# An antibody Fv against a putative ArsR-family regulatory protein

Target sequence: MSMKDAVFSRDPDDVRAEPAPDLRPVEGPEADEDLARLAKALGHPTRVMILRRVRVRDGCTCTELVGELGLAQSTVSEHLRVLREAGLVHASEGEAPRNPYRADVHRLRRLKALVGSL

Starting antibody: VH: EVQLVQSGAEVKKPGESLKISCKGSGYDFKHYNIGWVRQMPGKGLEWMGDIDPKDSETYYSEKFKVQVTISADKSISTAYLQWSSLKASDTAMYYCARIIVYMRKPLDYWGQGTLVTVSS VL: DIVMTQTPLSLSVTPGQPASISCRSSQSLVDDDGIYGLHWYLQKPGQSPQLLIYENEYRYEGVPDRFSGSGSGTDFTLKISRVEAEDVGVYYCMQAIEKTLTFGQGTKVEIK

In silico complex, binder last:
């Protein structure tokens, strides 16, 4: 299974819900596309706020974010989808909107490195 | 395929100079640091230092800081380790290794080693 | 410099049995992002070292899943769940929390 080591064998009690770190270079055309994708995902102030909350508090749910941000659940859920598809957050096992989210600390470190290589 | 190919074994006398090389291929050389690791006969591994080929930024172990010079020529994808005056205690195997700087510096590919023998 | 201490320095293991190698650091090896600057290497007899585990817990490409890393703070462990003949060699931990790097002394693993 091509994703098996990072996605399917995770222990729920292990706070590590993320795939293995991305070892690709932080310069070059592929890196530029990756930086653009990550920057686009953060190109909304609400998504920056969500990411700060999820990074600081290990395991935020969509329901909790709705209450804290005062936005519609569908709006928060869509922001989380954008962040998740960029790999910046991961949902733990459970049903949305009650499954907790965690920031991907390695993906964030990669973003910092991609920006730093400009 | 990623490869690091080192220059061949050297037999030297104390007081002589030496420059050994490590040529990288199969990847974009400038995206990774190259480190040098010493292994004295029957002993463990010692990190000596590493270099960023893009700007020649170099980090040295305090033990080796004044003993060796690390340099690189990115135009030919080659890193170097050199001594101005060898001592018998420099007899060892010397490895180069590729360093993924942004992943807390794991050494993911290693050269085959260069055996340096310094004896009178 | 950060001191890295491995125990034991030598280990004889019956084939198919587990092995465990300890590595201790004089300072914490976790960064502000919660990522460990600790890596494990194997040097098989007559060969160059090879990366096994990076950032404490991730197996490098091609490393069998019988190898695992764990630990926190200053105390780290490499485990081999079932030792095979090809696992013979010297295992090194290395700190990379600072810009300068430090290896442990090595642990020689042999089959008895």

The antibody meets a target loop running from A20 to E27, a helical stretch from V105 to A113, and the target's R55. Numbering is sequential along each chain. All structures here are models, and every verdict on binding comes from computation, not measurement. Each mutant is built on and compared with the reference, the best design so far.

## CDR-H3 and CDR-L1

What happens with heavy-chain Y102F and M103G plus light-chain I35V and E57S? Y102 hydrogen-bonds to the backbone of target L23 and R24, and M103 rests on target P21, L23 and R109. I35 lies against target V105, H106 and R109, while E57 has no regular partner.

Result: The mutant scores below the reference and cannot be placed reliably. Losing the hydroxyl or the methionine's packing may matter, but neither is isolated.

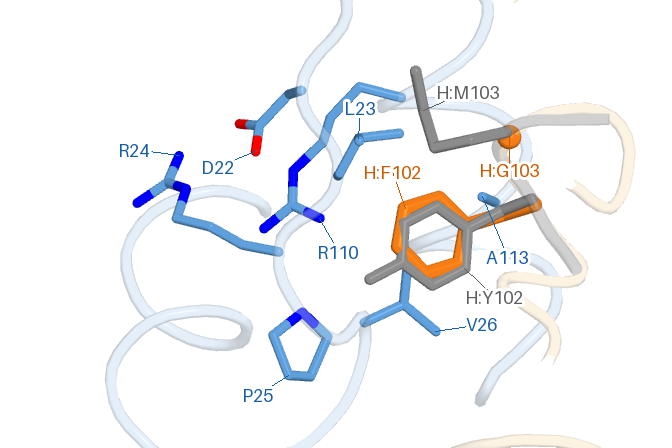
Heavy-chain Y102F and M103G near target L23, R24 and V26, with old side chains gray, new ones orange and target residues blue. Throughout, dashed lines are the polar contacts of just the one model drawn; the description keeps to bonds found in a majority of the models.

What does heavy-chain M103D do where methionine touches target P21, L23 and R109?

Result: Predicted affinity falls, and the binding geometry is uncertain. Despite the nearby arginine, a carboxylate probably suits the nonpolar proline and leucine poorly.

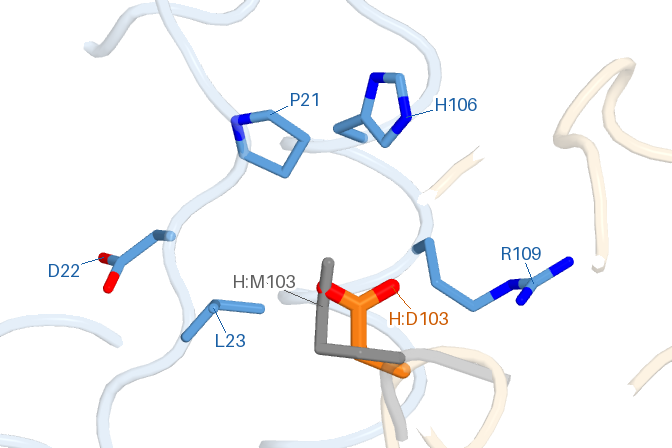
Heavy-chain M103D beside target P21, L23 and R109.

How do heavy-chain Y102R and R104E fare with light-chain I35T and Y54F? Y102 holds the target loop's backbone, R104 sits near the like-charged target R109, I35 meets the helix, and Y54 covers target P21 and L23.

Result: This mutant comes out far behind in the prediction, with no dependable pose. Any relief of repulsion seems outweighed by the other changes.

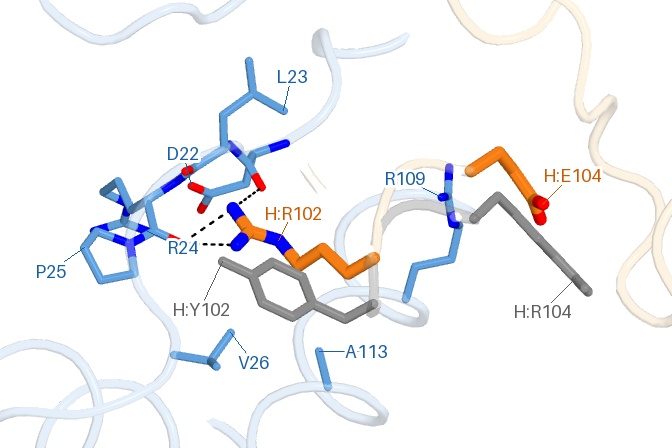
Heavy-chain Y102R and R104E near target L23, R24 and R109.

What about light-chain I35V and E57D, which shorten a side chain on the target helix and another without steady contact?

Result: Predicted affinity falls sharply, and no clear placement emerges. Valine may reach the helix less well, though the aspartate could also contribute.

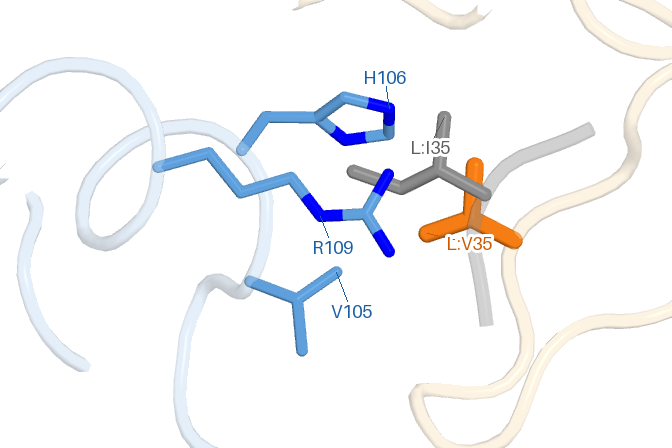
Light-chain I35V against target V105, H106 and R109.

## CDR-L2 and the heavy-chain rim

Do heavy-chain V101T and light-chain E57S matter, when neither original residue consistently touches the target?

Result: The pair is predicted to be neutral and is not kept. Neither new residue engages. Heavy-chain R104 no longer lies close to target R109, while light-chain I35 loses target V105 and H106, changes that may cancel.

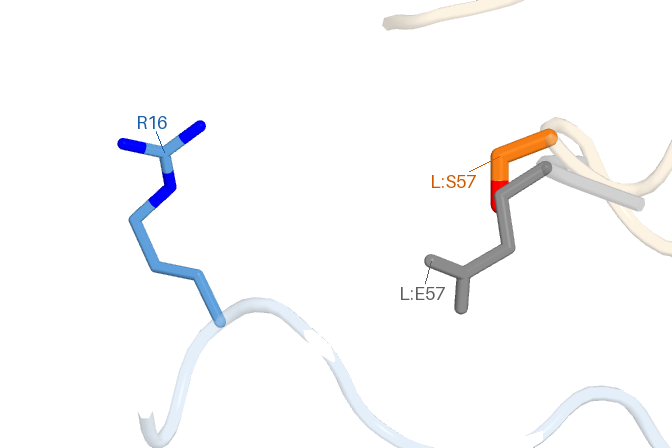
Light-chain E57S with target R16.

What follows from heavy-chain H31Y with light-chain I35Y, E55Q and R59N? H31 touches target P25 and hydrogen-bonds to target E27, and I35 meets the helix. E55 hydrogen-bonds to target H106 and forms a salt bridge with target R109, while R59 is unengaged.

Result: The mutant scores level with the reference, which stays. In a shifted pose, Y31 keeps only its packing, Y35 bonds to the backbone of target V105, Q55 bonds to target R109, and N59 grazes target R16. Heavy-chain K54 gains a salt bridge to target E27 as light-chain D33 loses one to target R55, perhaps an even trade.

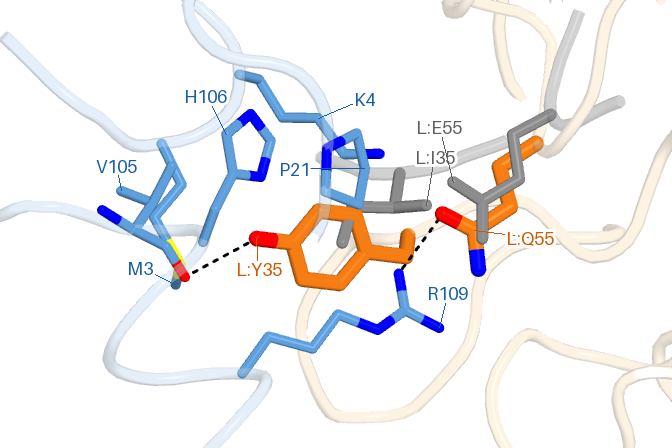
Light-chain I35Y and E55Q near target V105, H106 and R109.

How does heavy-chain K54R, where lysine just brushes target E27, combine with light-chain R59N, where arginine has no steady partner?

Result: The combination is predicted to be deleterious, and its pose is unresolved. The contacts do not explain why.

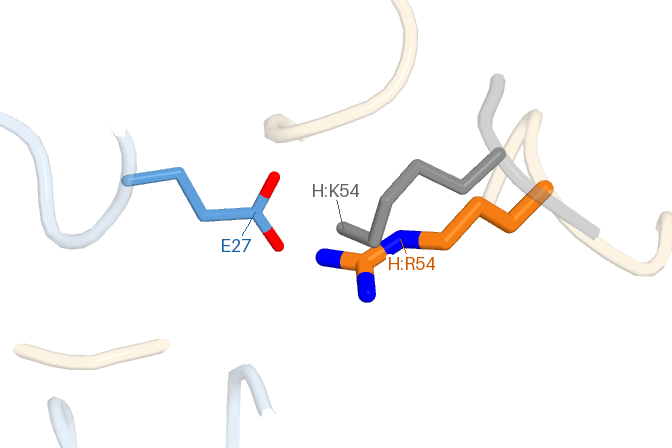
Heavy-chain K54R beside target E27.

## The aromatic contacts and their neighbors

What does heavy-chain Y102W do? The tyrosine bonds to the backbone of target L23 and R24, leans on target V26 and A113, and bonds through its own backbone to target R109.

Result: Predicted affinity rises, and this becomes the reference. The pose shifts, with tryptophan keeping the bond to target R24 and lying along R24, P25 and V26. Heavy-chain H31 loses its bond to target E27, light-chain I35 leaves target V105, and heavy-chain R104 eases away from target R109. The broader ring probably covers the loop better while still donating a hydrogen bond.

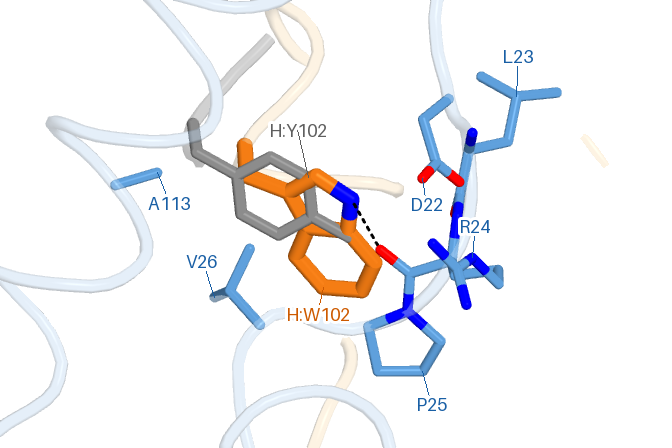
Heavy-chain Y102W along target L23, R24, P25 and V26.

What happens with light-chain E55W and Y58N? E55 pairs with target R109, while Y58 rests on target A20, P21 and H106 and now hydrogen-bonds to that histidine.

Result: The mutant scores far below the reference, without a trustworthy pose. Removing a complementary charge and an aromatic surface together is the likely cost.

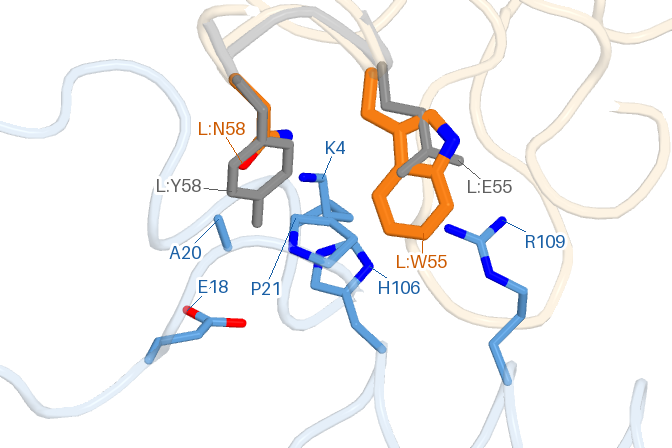
Light-chain E55W and Y58N, overlaid on the reference pose, near target A20, P21, H106 and R109.

And light-chain E57S alone, now that the glutamate forms a salt bridge with target R10?

Result: Predicted affinity holds steady, and the reference is unchanged. The bridge disappears, but in a shifted pose light-chain I35 regains target V105 and light-chain E55 bonds to target H106, possibly compensating.

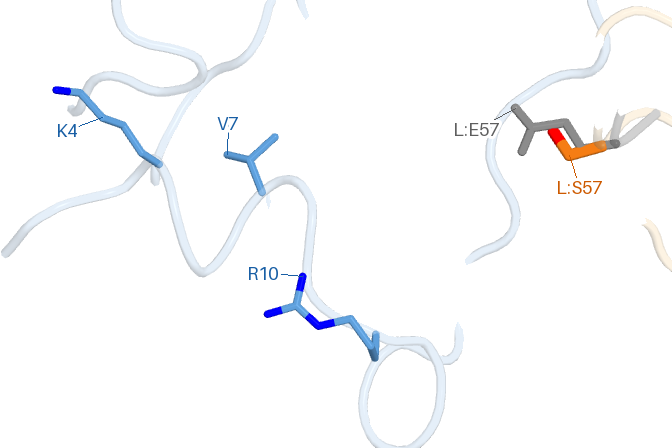
Light-chain E57S near target K4, V7 and R10.

How do light-chain Y54P and Y58F fare? Y54 covers target P21 and L23, and Y58 meets target A20, P21 and H106.

Result: They are predicted to be strongly deleterious, leaving the placement uncertain. Proline removes a ring and may distort the framework, while phenylalanine lacks a hydroxyl to bond with target H106. Either could be responsible.

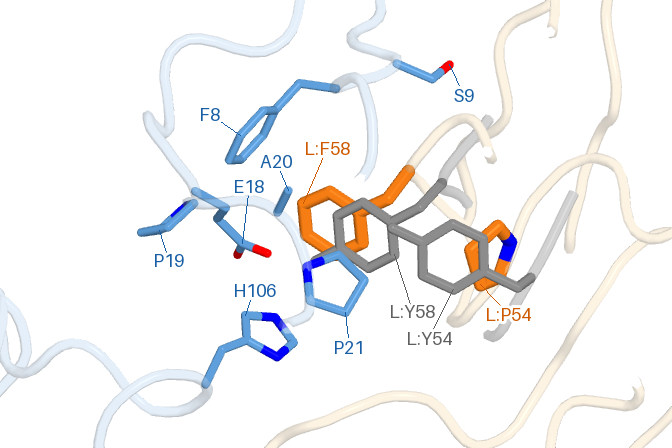
Light-chain Y54P and Y58F near target A20, P21 and H106.

## The flanks of CDR-H3 and the light-chain loops

What does heavy-chain P106L do, where proline makes no regular target contact?

Result: It comes out behind in the prediction. Leucine only grazes target L23, and heavy-chain W102 loses its packing against target R24, although heavy-chain H31 regains its bond to target E27. The proline may help shape this version of CDR-H3.

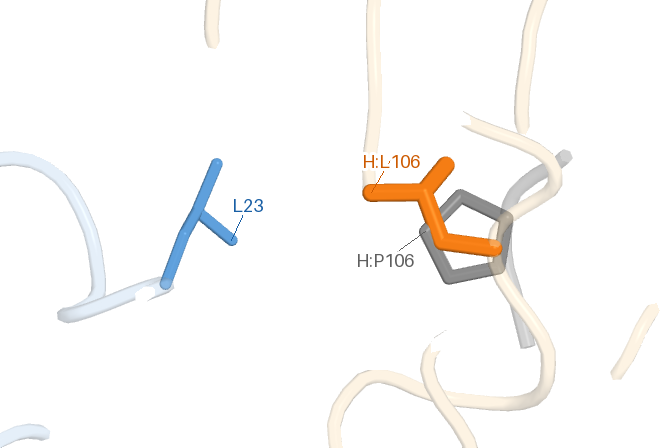
Heavy-chain P106L beside target L23.

What about heavy-chain K30R and R104P with light-chain Y36D and E57S? K30 and Y36 are unengaged, R104 brushes target R109, and E57 pairs with target R10.

Result: The mutant scores above the reference and replaces it, carrying all four mutations forward. None of the new residues makes firm contact, but the pose shifts: heavy-chain W102 adds target L23, light-chain I35 regains target V105, and light-chain E55 bonds to target H106. The benefit seems indirect and cannot be assigned to one mutation.

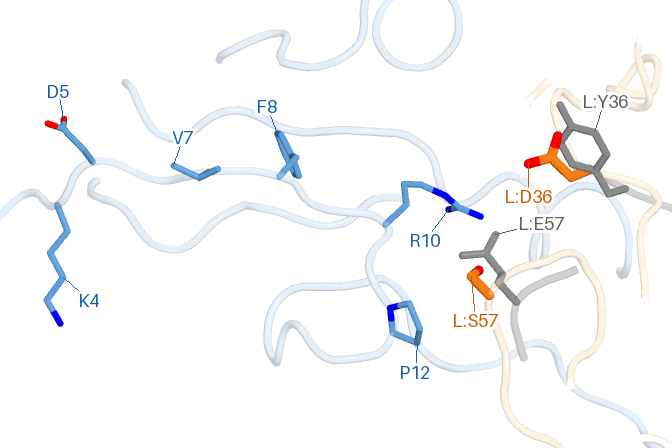
Light-chain E57S and Y36D near target K4, V7 and R10.

What happens when heavy-chain K105P accompanies P106L, with neither original residue steadily touching the target?

Result: The pair is predicted to be beneficial and joins the reference. Heavy-chain L106 and I100 now both press on target L23, while heavy-chain M103 releases target P21. Since P106L alone scores lower on the earlier background, the prolines at heavy-chain 104 and 105 may position the leucine.

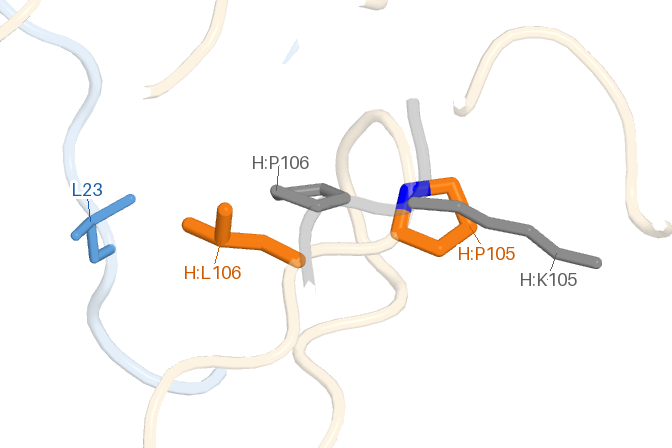
Heavy-chain K105P and P106L with target L23.

Does heavy-chain V101T matter on its own, where valine has no lasting contact?

Result: It ties with the reference in the prediction and is set aside. The similarly shaped threonine also stays clear of the target.

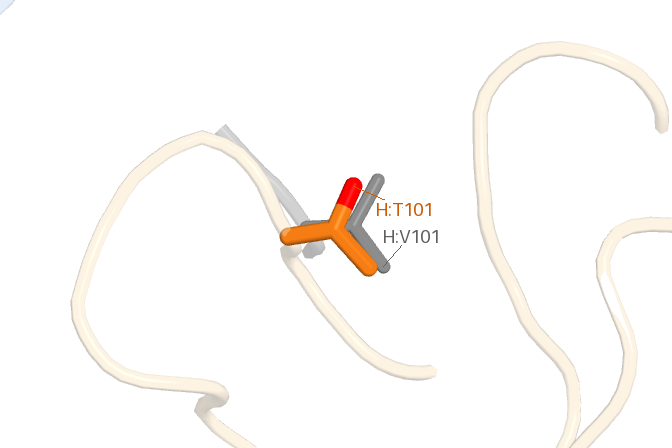
Heavy-chain V101T, with no target residue close enough to draw.

What of light-chain I97L, at a CDR-L3 position without a regular target partner?

Result: Predicted affinity is essentially unchanged, so isoleucine stays. Leucine finds no partner either, which probably explains the indifference.

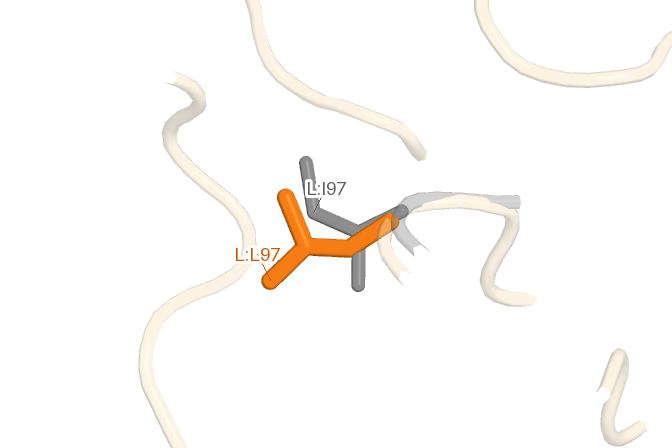
Light-chain I97L, with no target residue near enough to show.

How does heavy-chain I100W fare, where isoleucine rests against target L23?

Result: Predicted affinity falls steeply, and no reliable pose emerges. Tryptophan is probably too bulky for the cluster around that leucine.

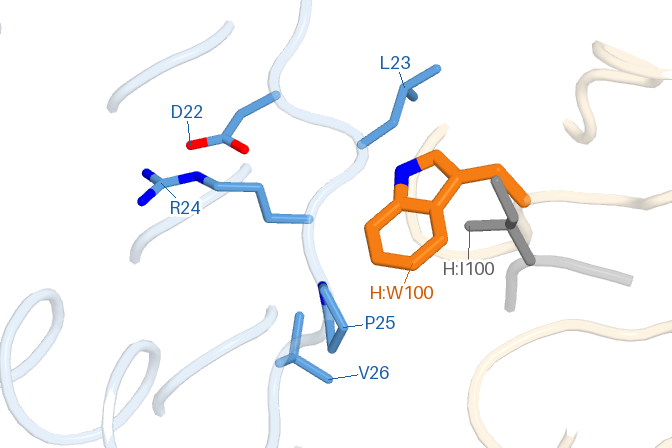
Heavy-chain I100W near target D22, L23 and P25.

## The whole interface

The best design carries heavy-chain K30R, Y102W, R104P, K105P and P106L with light-chain Y36D and E57S. It scores far above the start, and its interface is modelled with moderate confidence.

Final sequence: VH: EVQLVQSGAEVKKPGESLKISCKGSGYDFRHYNIGWVRQMPGKGLEWMGDIDPKDSETYYSEKFKVQVTISADKSISTAYLQWSSLKASDTAMYYCARIIVWMPPLLDYWGQGTLVTVSS VL: DIVMTQTPLSLSVTPGQPASISCRSSQSLVDDDGIDGLHWYLQKPGQSPQLLIYENSYRYEGVPDRFSGSGSGTDFTLKISRVEAEDVGVYYCMQAIEKTLTFGQGTKVEIK

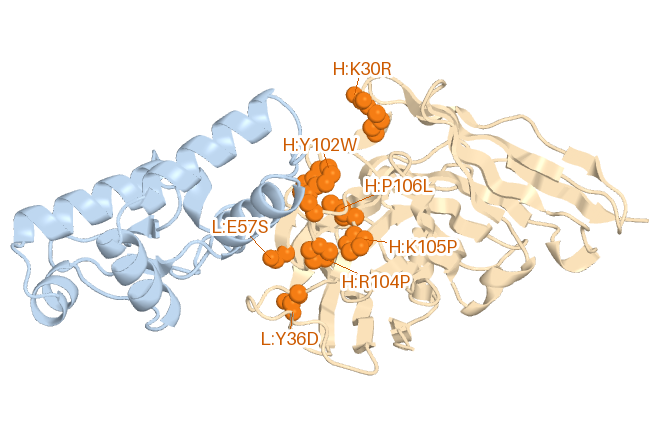
The final complex, with the target pale blue, the antibody pale orange and side chains that differ from the start as orange spheres.

What does this target want from a binder?

The predictions favor a nonpolar enclosure for target L23, built from heavy-chain I100, W102, M103 and L106 and light-chain Y54 and Y60. Tryptophan at heavy-chain 102, covering the target loop and bonding to its backbone, is the only gain traced to a single mutation. Leucine at heavy-chain 106 is favored only in the proline-substituted loop.

At the target's helices, the favored design uses light-chain I35 for packing and acidic side chains for charge: light-chain E55 faces target R109, and light-chain D33 faces target R55 and K112. There is some latitude, since a mutant including light-chain I35Y and E55Q scores level. The ring of light-chain Y58 spans target R10, A20, P21 and H106.

The predictions discourage aspartate at heavy-chain 103 and tryptophan at heavy-chain 100. On the weaker evidence of combined mutations, they also discourage shrinking light-chain I35 or replacing the tyrosines at light-chain 54 and 58.